# Side-chain substitutions in a minibinder against a tRNA methyltransferase

A proline sits in a loop just past the end of a helix on the surface of our target, the tRNA (guanine-N(7)-)-methyltransferase from Mycobacteriales. Its rigid, nonpolar ring lies in the middle of the site where a 72-residue minibinder is modelled to dock. All structures and binding effects here are predicted by computation, and none is measured in a lab.

Target sequence: MSTDPTAAPDDANGNTEPESDKRLYPRVTSYRTRTGVLKPSRQGAWERMWDEIGRNVDDDIIDVEAWFGRRAPLVVEIGCGTGTATAEMAMAEPNVNLIAIDVYKPGLAKLLQLIEQNNITNIRVIRGDAVAILENMLAPGSVDGFRVFFPDPWPKTRHHKRRLLKPEMFTLMATRLRPRGVVHVATDHAEYAQYIEESGNSAPLLGIVTGPWPMSSERPETKFEGRAARIGNAISDFAWERITE

Starting binder: MNKEEKEEYAKENIKRLKKMGLSKESEKRLRAKLKMIKKMKLSKEEKEKLLKAVFKYFKKKAEAEAEERAKQ

Here is the predicted structure of the unmutated complex.
């Protein structure tokens, strides 16, 4: 018997998941609406798939091998959005275990729909705040690669504290990586790209990658990459590796 | 090492790496990492271990940069 992860909190009833868990319901998001109401087809996919492949953020280290049912290199994507690129990369890399992290339930529901429709077996999903997930649920040295594609740039100066990628985040990712594990970042925002580069270069355990990226291949075009091309924004790609041991 | 001893250790090792030919770009990255170690909430022993690991990495970097210049 599985726990029903589609039970959204209902403020009027107060009988389900409480809204006070800020790791699931952050006060600030890049999306205008924060509702958990899903279209019927996405709700159905969530109900069928979540118990096997989904988890909410919690305080327990994941037994990754048990969860996937196999031992394989682990890649963690932070901010998977609606998951189109995530699904395509997982299908292209069937021998890689992929964990996709996001707080945005409608995006995760779309990813679950894609997983079901395409019979993808190498994706698992964690809903929640990425920092909390990395700190509490991923063992040190257990990750072969991180992917952080098109993180929200929060362009207004007063909002820069909301940015995911900062020196502390790179340090945290480094502690989860195995030796020689890789962080791959892509952005189309030039000012944030500069801050990202400086932040990654400041992390004591990361060195910039100058050779081939061991866990990365070409990523498929995302809606953000398509939008950047249409408005003329250059895309910056950065990679670092864990340099100790 | 106490805080003052770590600062002197860092100063001496930066001098040594610069004499070995560490590039200005690599020095910039080294100084950024040292600044980050200073800010981190770690024990004295953990910071010392990180400091030594960072200088070990940049020693290899300086040697590689010097070797590359010698080929030219």
């Amino acid at each position: 018997m599985s726990t029903d992860p589609t039970a959204a909190p209902d403020d009027a009833n107060g009988n389900t998941e409480p809204e006070s868990d800020k790791r699931l319901y952050p006060r600030v998001t890049s999306y205008r609406t924060r509702t958990g109401v899903l279209k019927p087809s996405r709700q159905g996919a969530w109900e069928r798939m979540w118990d096997e492949i989904g988890r909410n953020v919690d305080d327990d280290i994941i037994d990754v091998e048990a969860w996937f049912g196999r031992r394989a290199p682990l890649v963690v994507e932070i901010g998977c959005g609606t998951g189109t690129a995530t699904a395509e990369m997982a299908m292209a890399e069937p021998n890689v275990n992929l964990i996709a992290i996001d707080v945005y339930k409608p995006g995760l529901a779309k990813l679950l729909q894609l997983i079901e429709q395409n019979n993808i077996t190498n994706i698992r999903v964690i809903r929640g705040d990425a920092v909390a997930i990395l700190e509490n649920m991923l063992a040190p040295g257990s990750v072969d690669g991180f992917r952080v594609f098109f993180p929200d740039p929060w362009p207004k100066t007063r909002h820069h504290k909301r940015r995911l990628l900062k020196p502390e985040m790179f340090t945290l990712m480094a502690t989860r990586l195995r030796p020689r594990g890789v962080v791959h970042v892509a952005t189309d925002h030039a000012e944030y790209a500069q801050y990202i580069e400086e932040s990654g270069n400041s992390a004591p355990l990361l060195g910039i990658v100058t050779g081939p990226w061991p866990m990365s291949s070409e990523r498929p075009e995302t809606k953000f990459e398509g939008r950047a091309a249409r408005i003329g924004n250059a895309i910056s790609d950065f990679a670092w590796e864990r340099i100790t041991e | 090492m106490n805080k003052e001893e770590k600062e002197e250790y860092a100063k001496e090792n930066i001098k040594r790496l610069k004499k070995m030919g560490l590039s200005k770009e690599s020095e910039k990255r080294l100084r950024a990492k040292l600044k980050m170690i200073k800010k981190m909430k770690l024990s004295k022993e953990e910071k010392e271990k990180l400091l030594k690991a960072v200088f070990k990495y940049f020693k290899k970097k300086a040697e590689a940069e010097a070797e590359e210049r010698a080929k030219q």

That proline is the target's P204, and the binder surrounds it with K33, M36 and I37 from helix 2, M40 from the following loop, and V54 from helix 3. Nearby, binder R29 and A32 meet the end of the target helix, while L50 and Y57 rest on target L205 and I243, respectively.

Each mutant is compared with the baseline, meaning the best design so far. Substitutions always refer to the binder.

## A32L/M36L/K61I

The prediction for A32L/M36L/K61I is strongly affinity-reducing. In the baseline, A32 touches target S202, M36 lies against target P167 and P204, and K61 has no lasting contact. The mutant cannot be placed reliably on the target, so there are no new contacts to inspect and no single substitution to blame. The starting design stays.

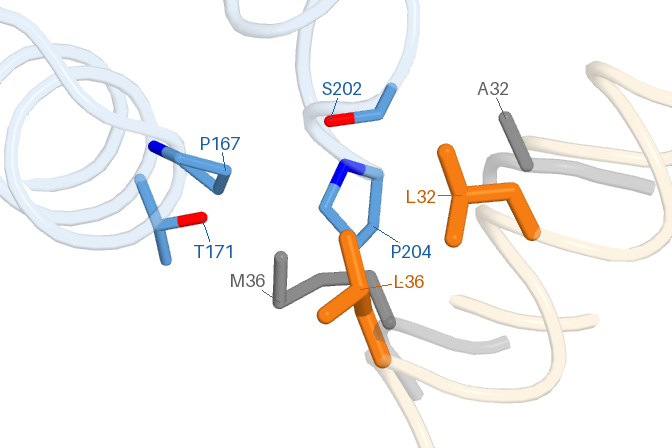
M36L and A32L, with old side chains in gray, new ones in orange, and target P167, T171, S202 and P204 in blue. These views use one predicted model apiece and draw its polar contacts as dashes; the description keeps to bonds found in a majority of the models.

## R31K/A32L

Adding R31K/A32L to the binder is expected to make binding much weaker. R31 has no stable partner on the target, while A32 sits against target S202, and again no dependable complex emerges. The pair is dropped. Both mutants so far share A32L, but neither tests it alone.

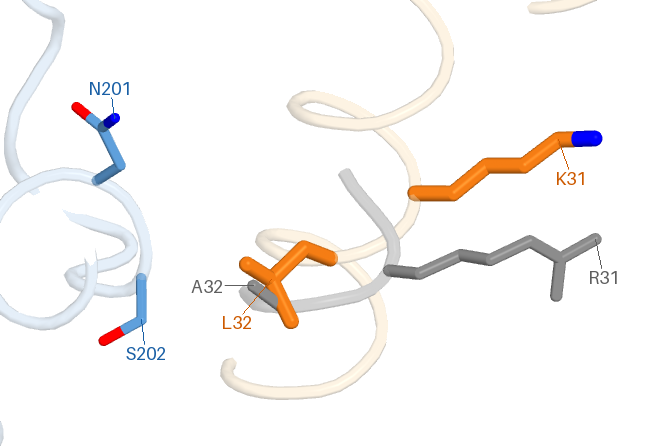
A32L and R31K with target N201 and S202.

## L50V

Carrying L50V, the binder forms a predicted interaction far stronger than the baseline's. Valine keeps leucine's contact with target L205, and the gains appear elsewhere: binder M36 reaches target E168, M40 reaches T171, and A53 reaches E245. In this background, the shorter side chain may let the helices settle differently against the surface. L50V joins the baseline.

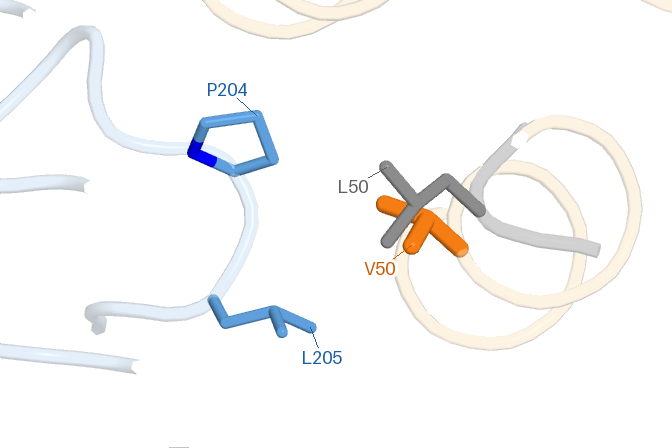
L50V beside target P204 and L205.

## K33S

The computed effect of K33S on binding is sharply negative. Lysine lies along target S202 and P204 and hydrogen-bonds to the backbone of N201, A203 and L206. Carbonyl oxygens left exposed at the end of a helix are natural partners for its charged amine. Serine is probably too short to reach them, and the mutant has no well-defined docking position. K33 stays.

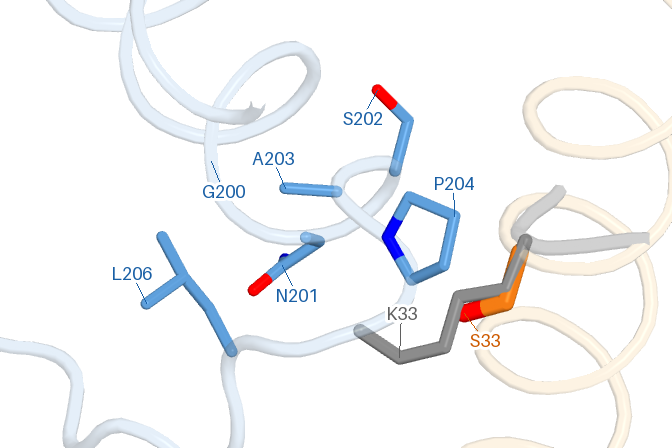
K33S laid onto the earlier design's pose, with target G200, N201, S202, A203, P204 and L206.

## K44D/A53I

Relative to the baseline, K44D/A53I is predicted to favor complex formation. Alanine at 53 touches only target E245, whereas isoleucine also reaches L205, I243 and T244, and binder M36 picks up target S202. Position 44 makes no persistent contact either way. The extra hydrophobic packing is a plausible explanation, though the two substitutions are not separated. Both carry forward.

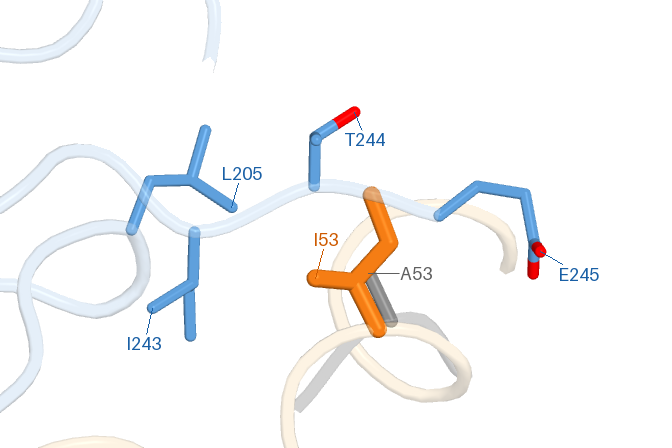
A53I with target L205, I243, T244 and E245.

## V50Y/Y57L

V50Y/Y57L is modelled as strongly affinity-reducing and is discarded. In the baseline, V50 touches target L205, while Y57 lies on target G207 and I243 and hydrogen-bonds to the I208 backbone. With no trustworthy mutant complex, we can only infer the cause: tyrosine may crowd position 50, and leucine at 57 has neither a broad ring nor a hydroxyl.

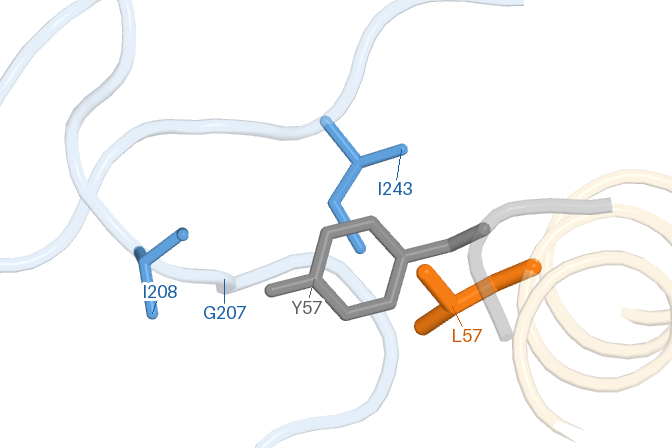
Y57L with target G207, I208 and I243.

## V50L

Adding V50L should leave predicted binding about the same. The restored leucine still meets target L205, although binder M40 loses target T171 and Y57 loses its hydrogen bond to I208. Why does reversing a large gain cost so little? Perhaps I53, which now also covers target L205, makes the choice at 50 less important. The baseline keeps valine.

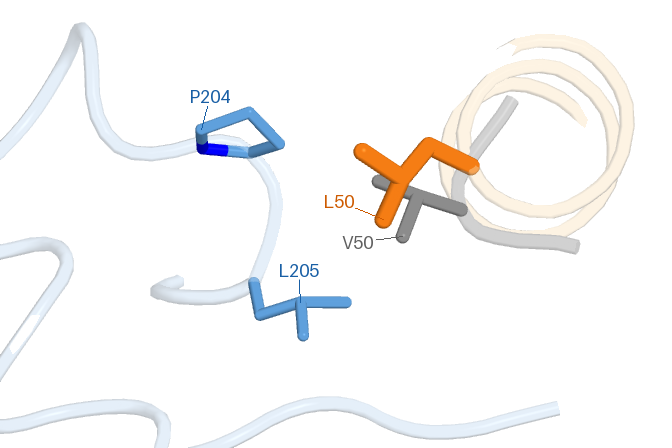
V50L beside target P204 and L205.

## R29Q/A32L/K56R

With R29Q/A32L/K56R, the binder's modelled interaction roughly matches the baseline's. The partners are unchanged: position 29 meets target N201, 32 meets S202, and 56 only grazes E245. Leucine can evidently fit at 32 in this setting, so its size alone does not explain the first two mutants. None of these substitutions is adopted here.

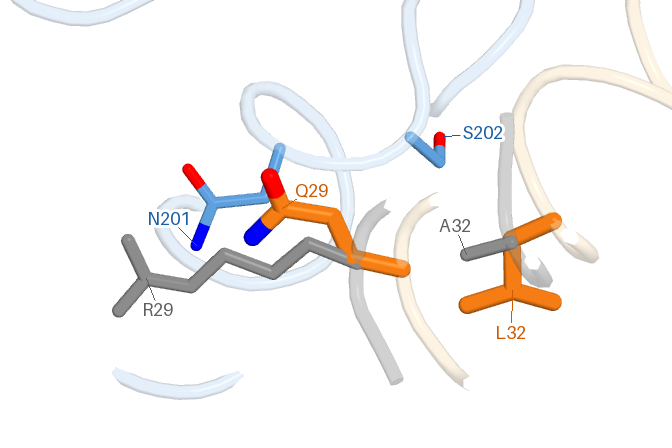
R29Q and A32L with target N201 and S202.

## Y57T

The predicted effect of Y57T on binding is strongly negative. Threonine gives up the contact with target G207 and the hydrogen bond to I208, and it hardly reaches I243. Binder I53 also loses target T244. This single substitution suggests that a hydroxyl is not enough without the ring that carries it to the backbone and covers the surface along the way. Y57 stays.

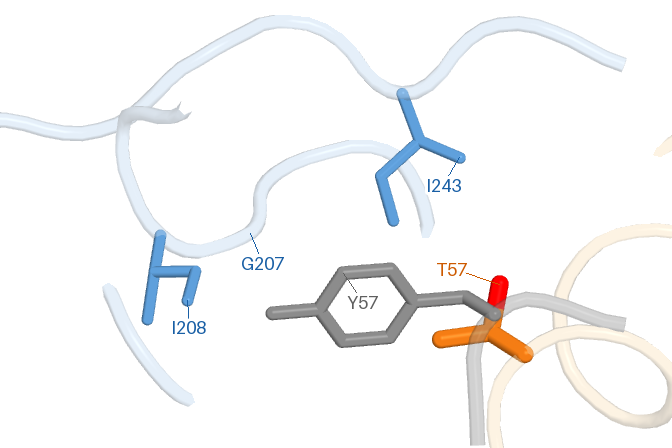
Y57T with target G207, I208 and I243.

## R29S/A32T/M40N

Compared with the baseline, R29S/A32T/M40N is expected to heavily disfavor complex formation. The original residues touch target N201, S202 and T171, respectively, and the mutant's placement is too uncertain to read. Trading long arginine and methionine side chains for short polar ones may strip away packing, but threonine at 32 could contribute too. The baseline is unchanged.

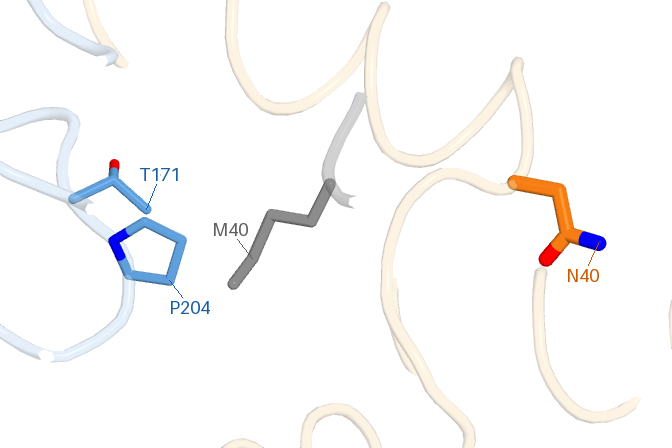
M40N laid onto the earlier design's pose, with target T171 and P204.

## K33S/M36I/I53W

The prediction for K33S/M36I/I53W is a large loss of affinity. It alters the lysine that bonds to the target backbone, the methionine on target P167, S202 and P204, and the isoleucine between target L205 and the target's C-terminal residues. No convincing complex results, and the mutant is set aside. K33S is already damaging alone, so we learn little about the other two.

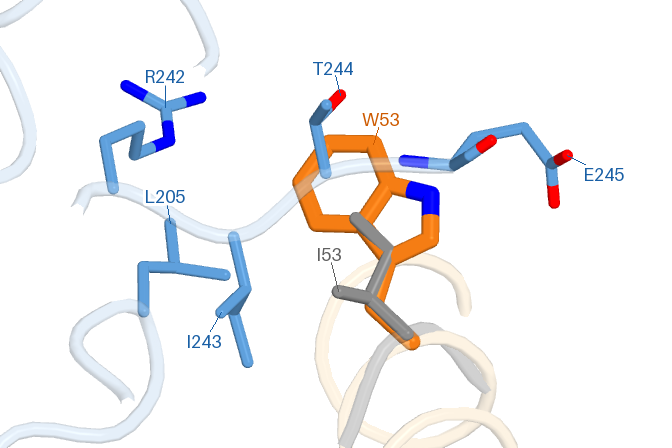
I53W laid onto the earlier design's pose, with target L205, R242, I243, T244 and E245.

## M40L/I53S/K56L

Adding M40L/I53S/K56L is predicted to make binding much weaker. Serine at 53 keeps only target E245, leucine at 40 just brushes target T171 and P204, and binder M36 loses target S202. Leucine at 56 makes fuller contact with E245, apparently without compensating. Lost hydrophobic bulk at 53 is a reasonable suspect, though it is not isolated. All three are dropped.

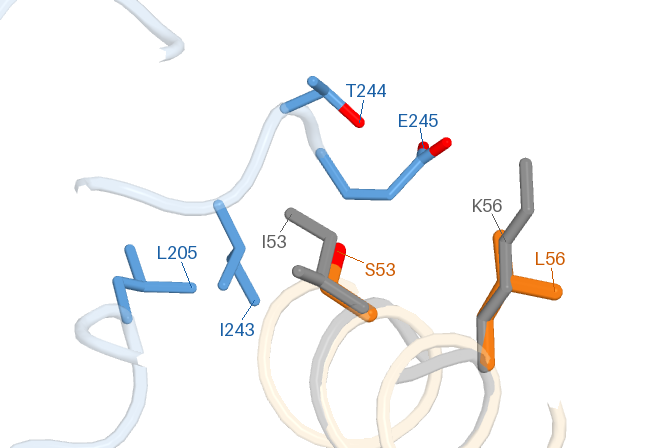
I53S and K56L with target L205, I243, T244 and E245.

## I37V

Carrying I37V, the binder has a computed interaction about as strong as the baseline's. Valine is one carbon smaller but still rests on target P204, which suggests that either branched side chain serves against the ring. The baseline retains I37.

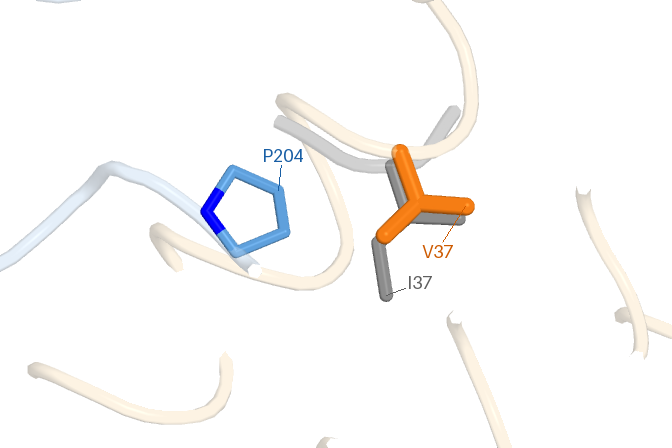
I37V beside target P204.

## K33L

The modelled effect of K33L on binding is severely negative. Leucine touches target T171 and P204, but the backbone hydrogen bonds vanish and the binder docks in a different pose. Together with K33S, this suggests that the position needs both reach and a hydrogen-bond donor. Lysine stays.

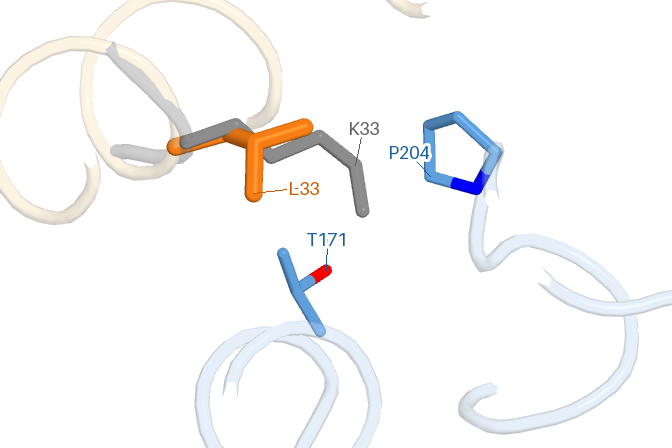
K33L with target T171 and P204, the old binder laid onto the new pose.

## A32L/V50L/K59F

Relative to the baseline, A32L/V50L/K59F is predicted to favor complex formation. Leucine at 32 keeps target S202 and extends to E198, covering more of the target helix. L50 still meets target L205, and position 59 has no consistent contact before or after. Meanwhile, binder M40 loses target T171 and I53 loses T244. The added reach at 32 may help, but A32L is never tested alone and its other combinations are neutral or far worse, so the contacts do not settle the cause. All three carry forward.

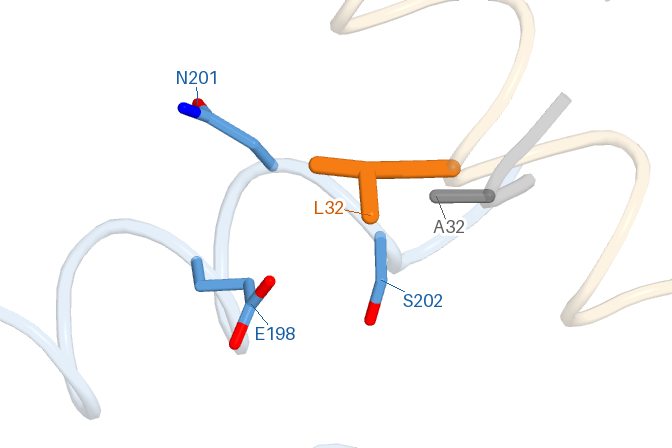
A32L with target E198, N201 and S202.

## The resulting design: A32L/K44D/A53I/K59F

The best design of the series carries A32L/K44D/A53I/K59F, with position 50 back at leucine. It is predicted to bind far better than the start, and its interface is modelled with confidence. In that complex, binder K56 also rests against target E245 and hydrogen-bonds to its backbone.

Final binder: MNKEEKEEYAKENIKRLKKMGLSKESEKRLRLKLKMIKKMKLSDEEKEKLLKIVFKYFFKKAEAEAEERAKQ

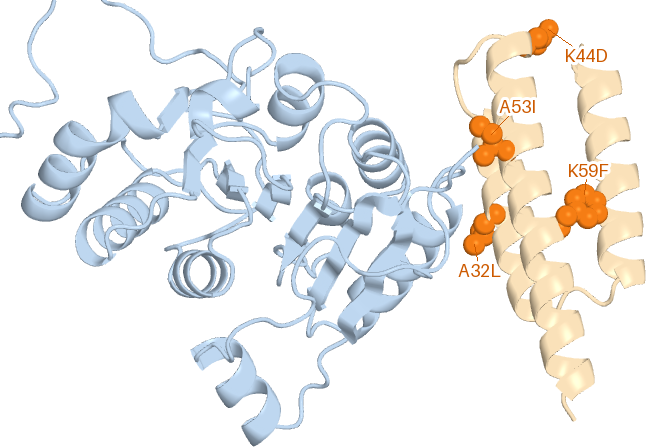
The whole final complex, with the target in pale blue, the binder in pale orange, and side chains that differ from the start as orange spheres.

## What this target wants from a binder

The predictions favor two long side chains that reach the target's backbone: lysine at 33 for N201, A203 and L206, and tyrosine at 57 for I208, with its ring over G207 and I243.

Around them, they favor nonpolar packing. Binder M36, V54 and either isoleucine or valine at 37 cover target P204, while isoleucine at 53 spans target L205 and E245. At 50, valine is much preferred while 53 is alanine, but leucine does about as well once K44D/A53I is present. Leucine at 32 can cover target E198 and S202, though its value appears to depend on the surrounding sequence.

The clearest things to avoid are serine or leucine at 33 and threonine at 57. Tyrosine at 50, serine at 53 and short polar residues at 29 and 40 also deserve caution, although the predictions against them come only from combined substitutions.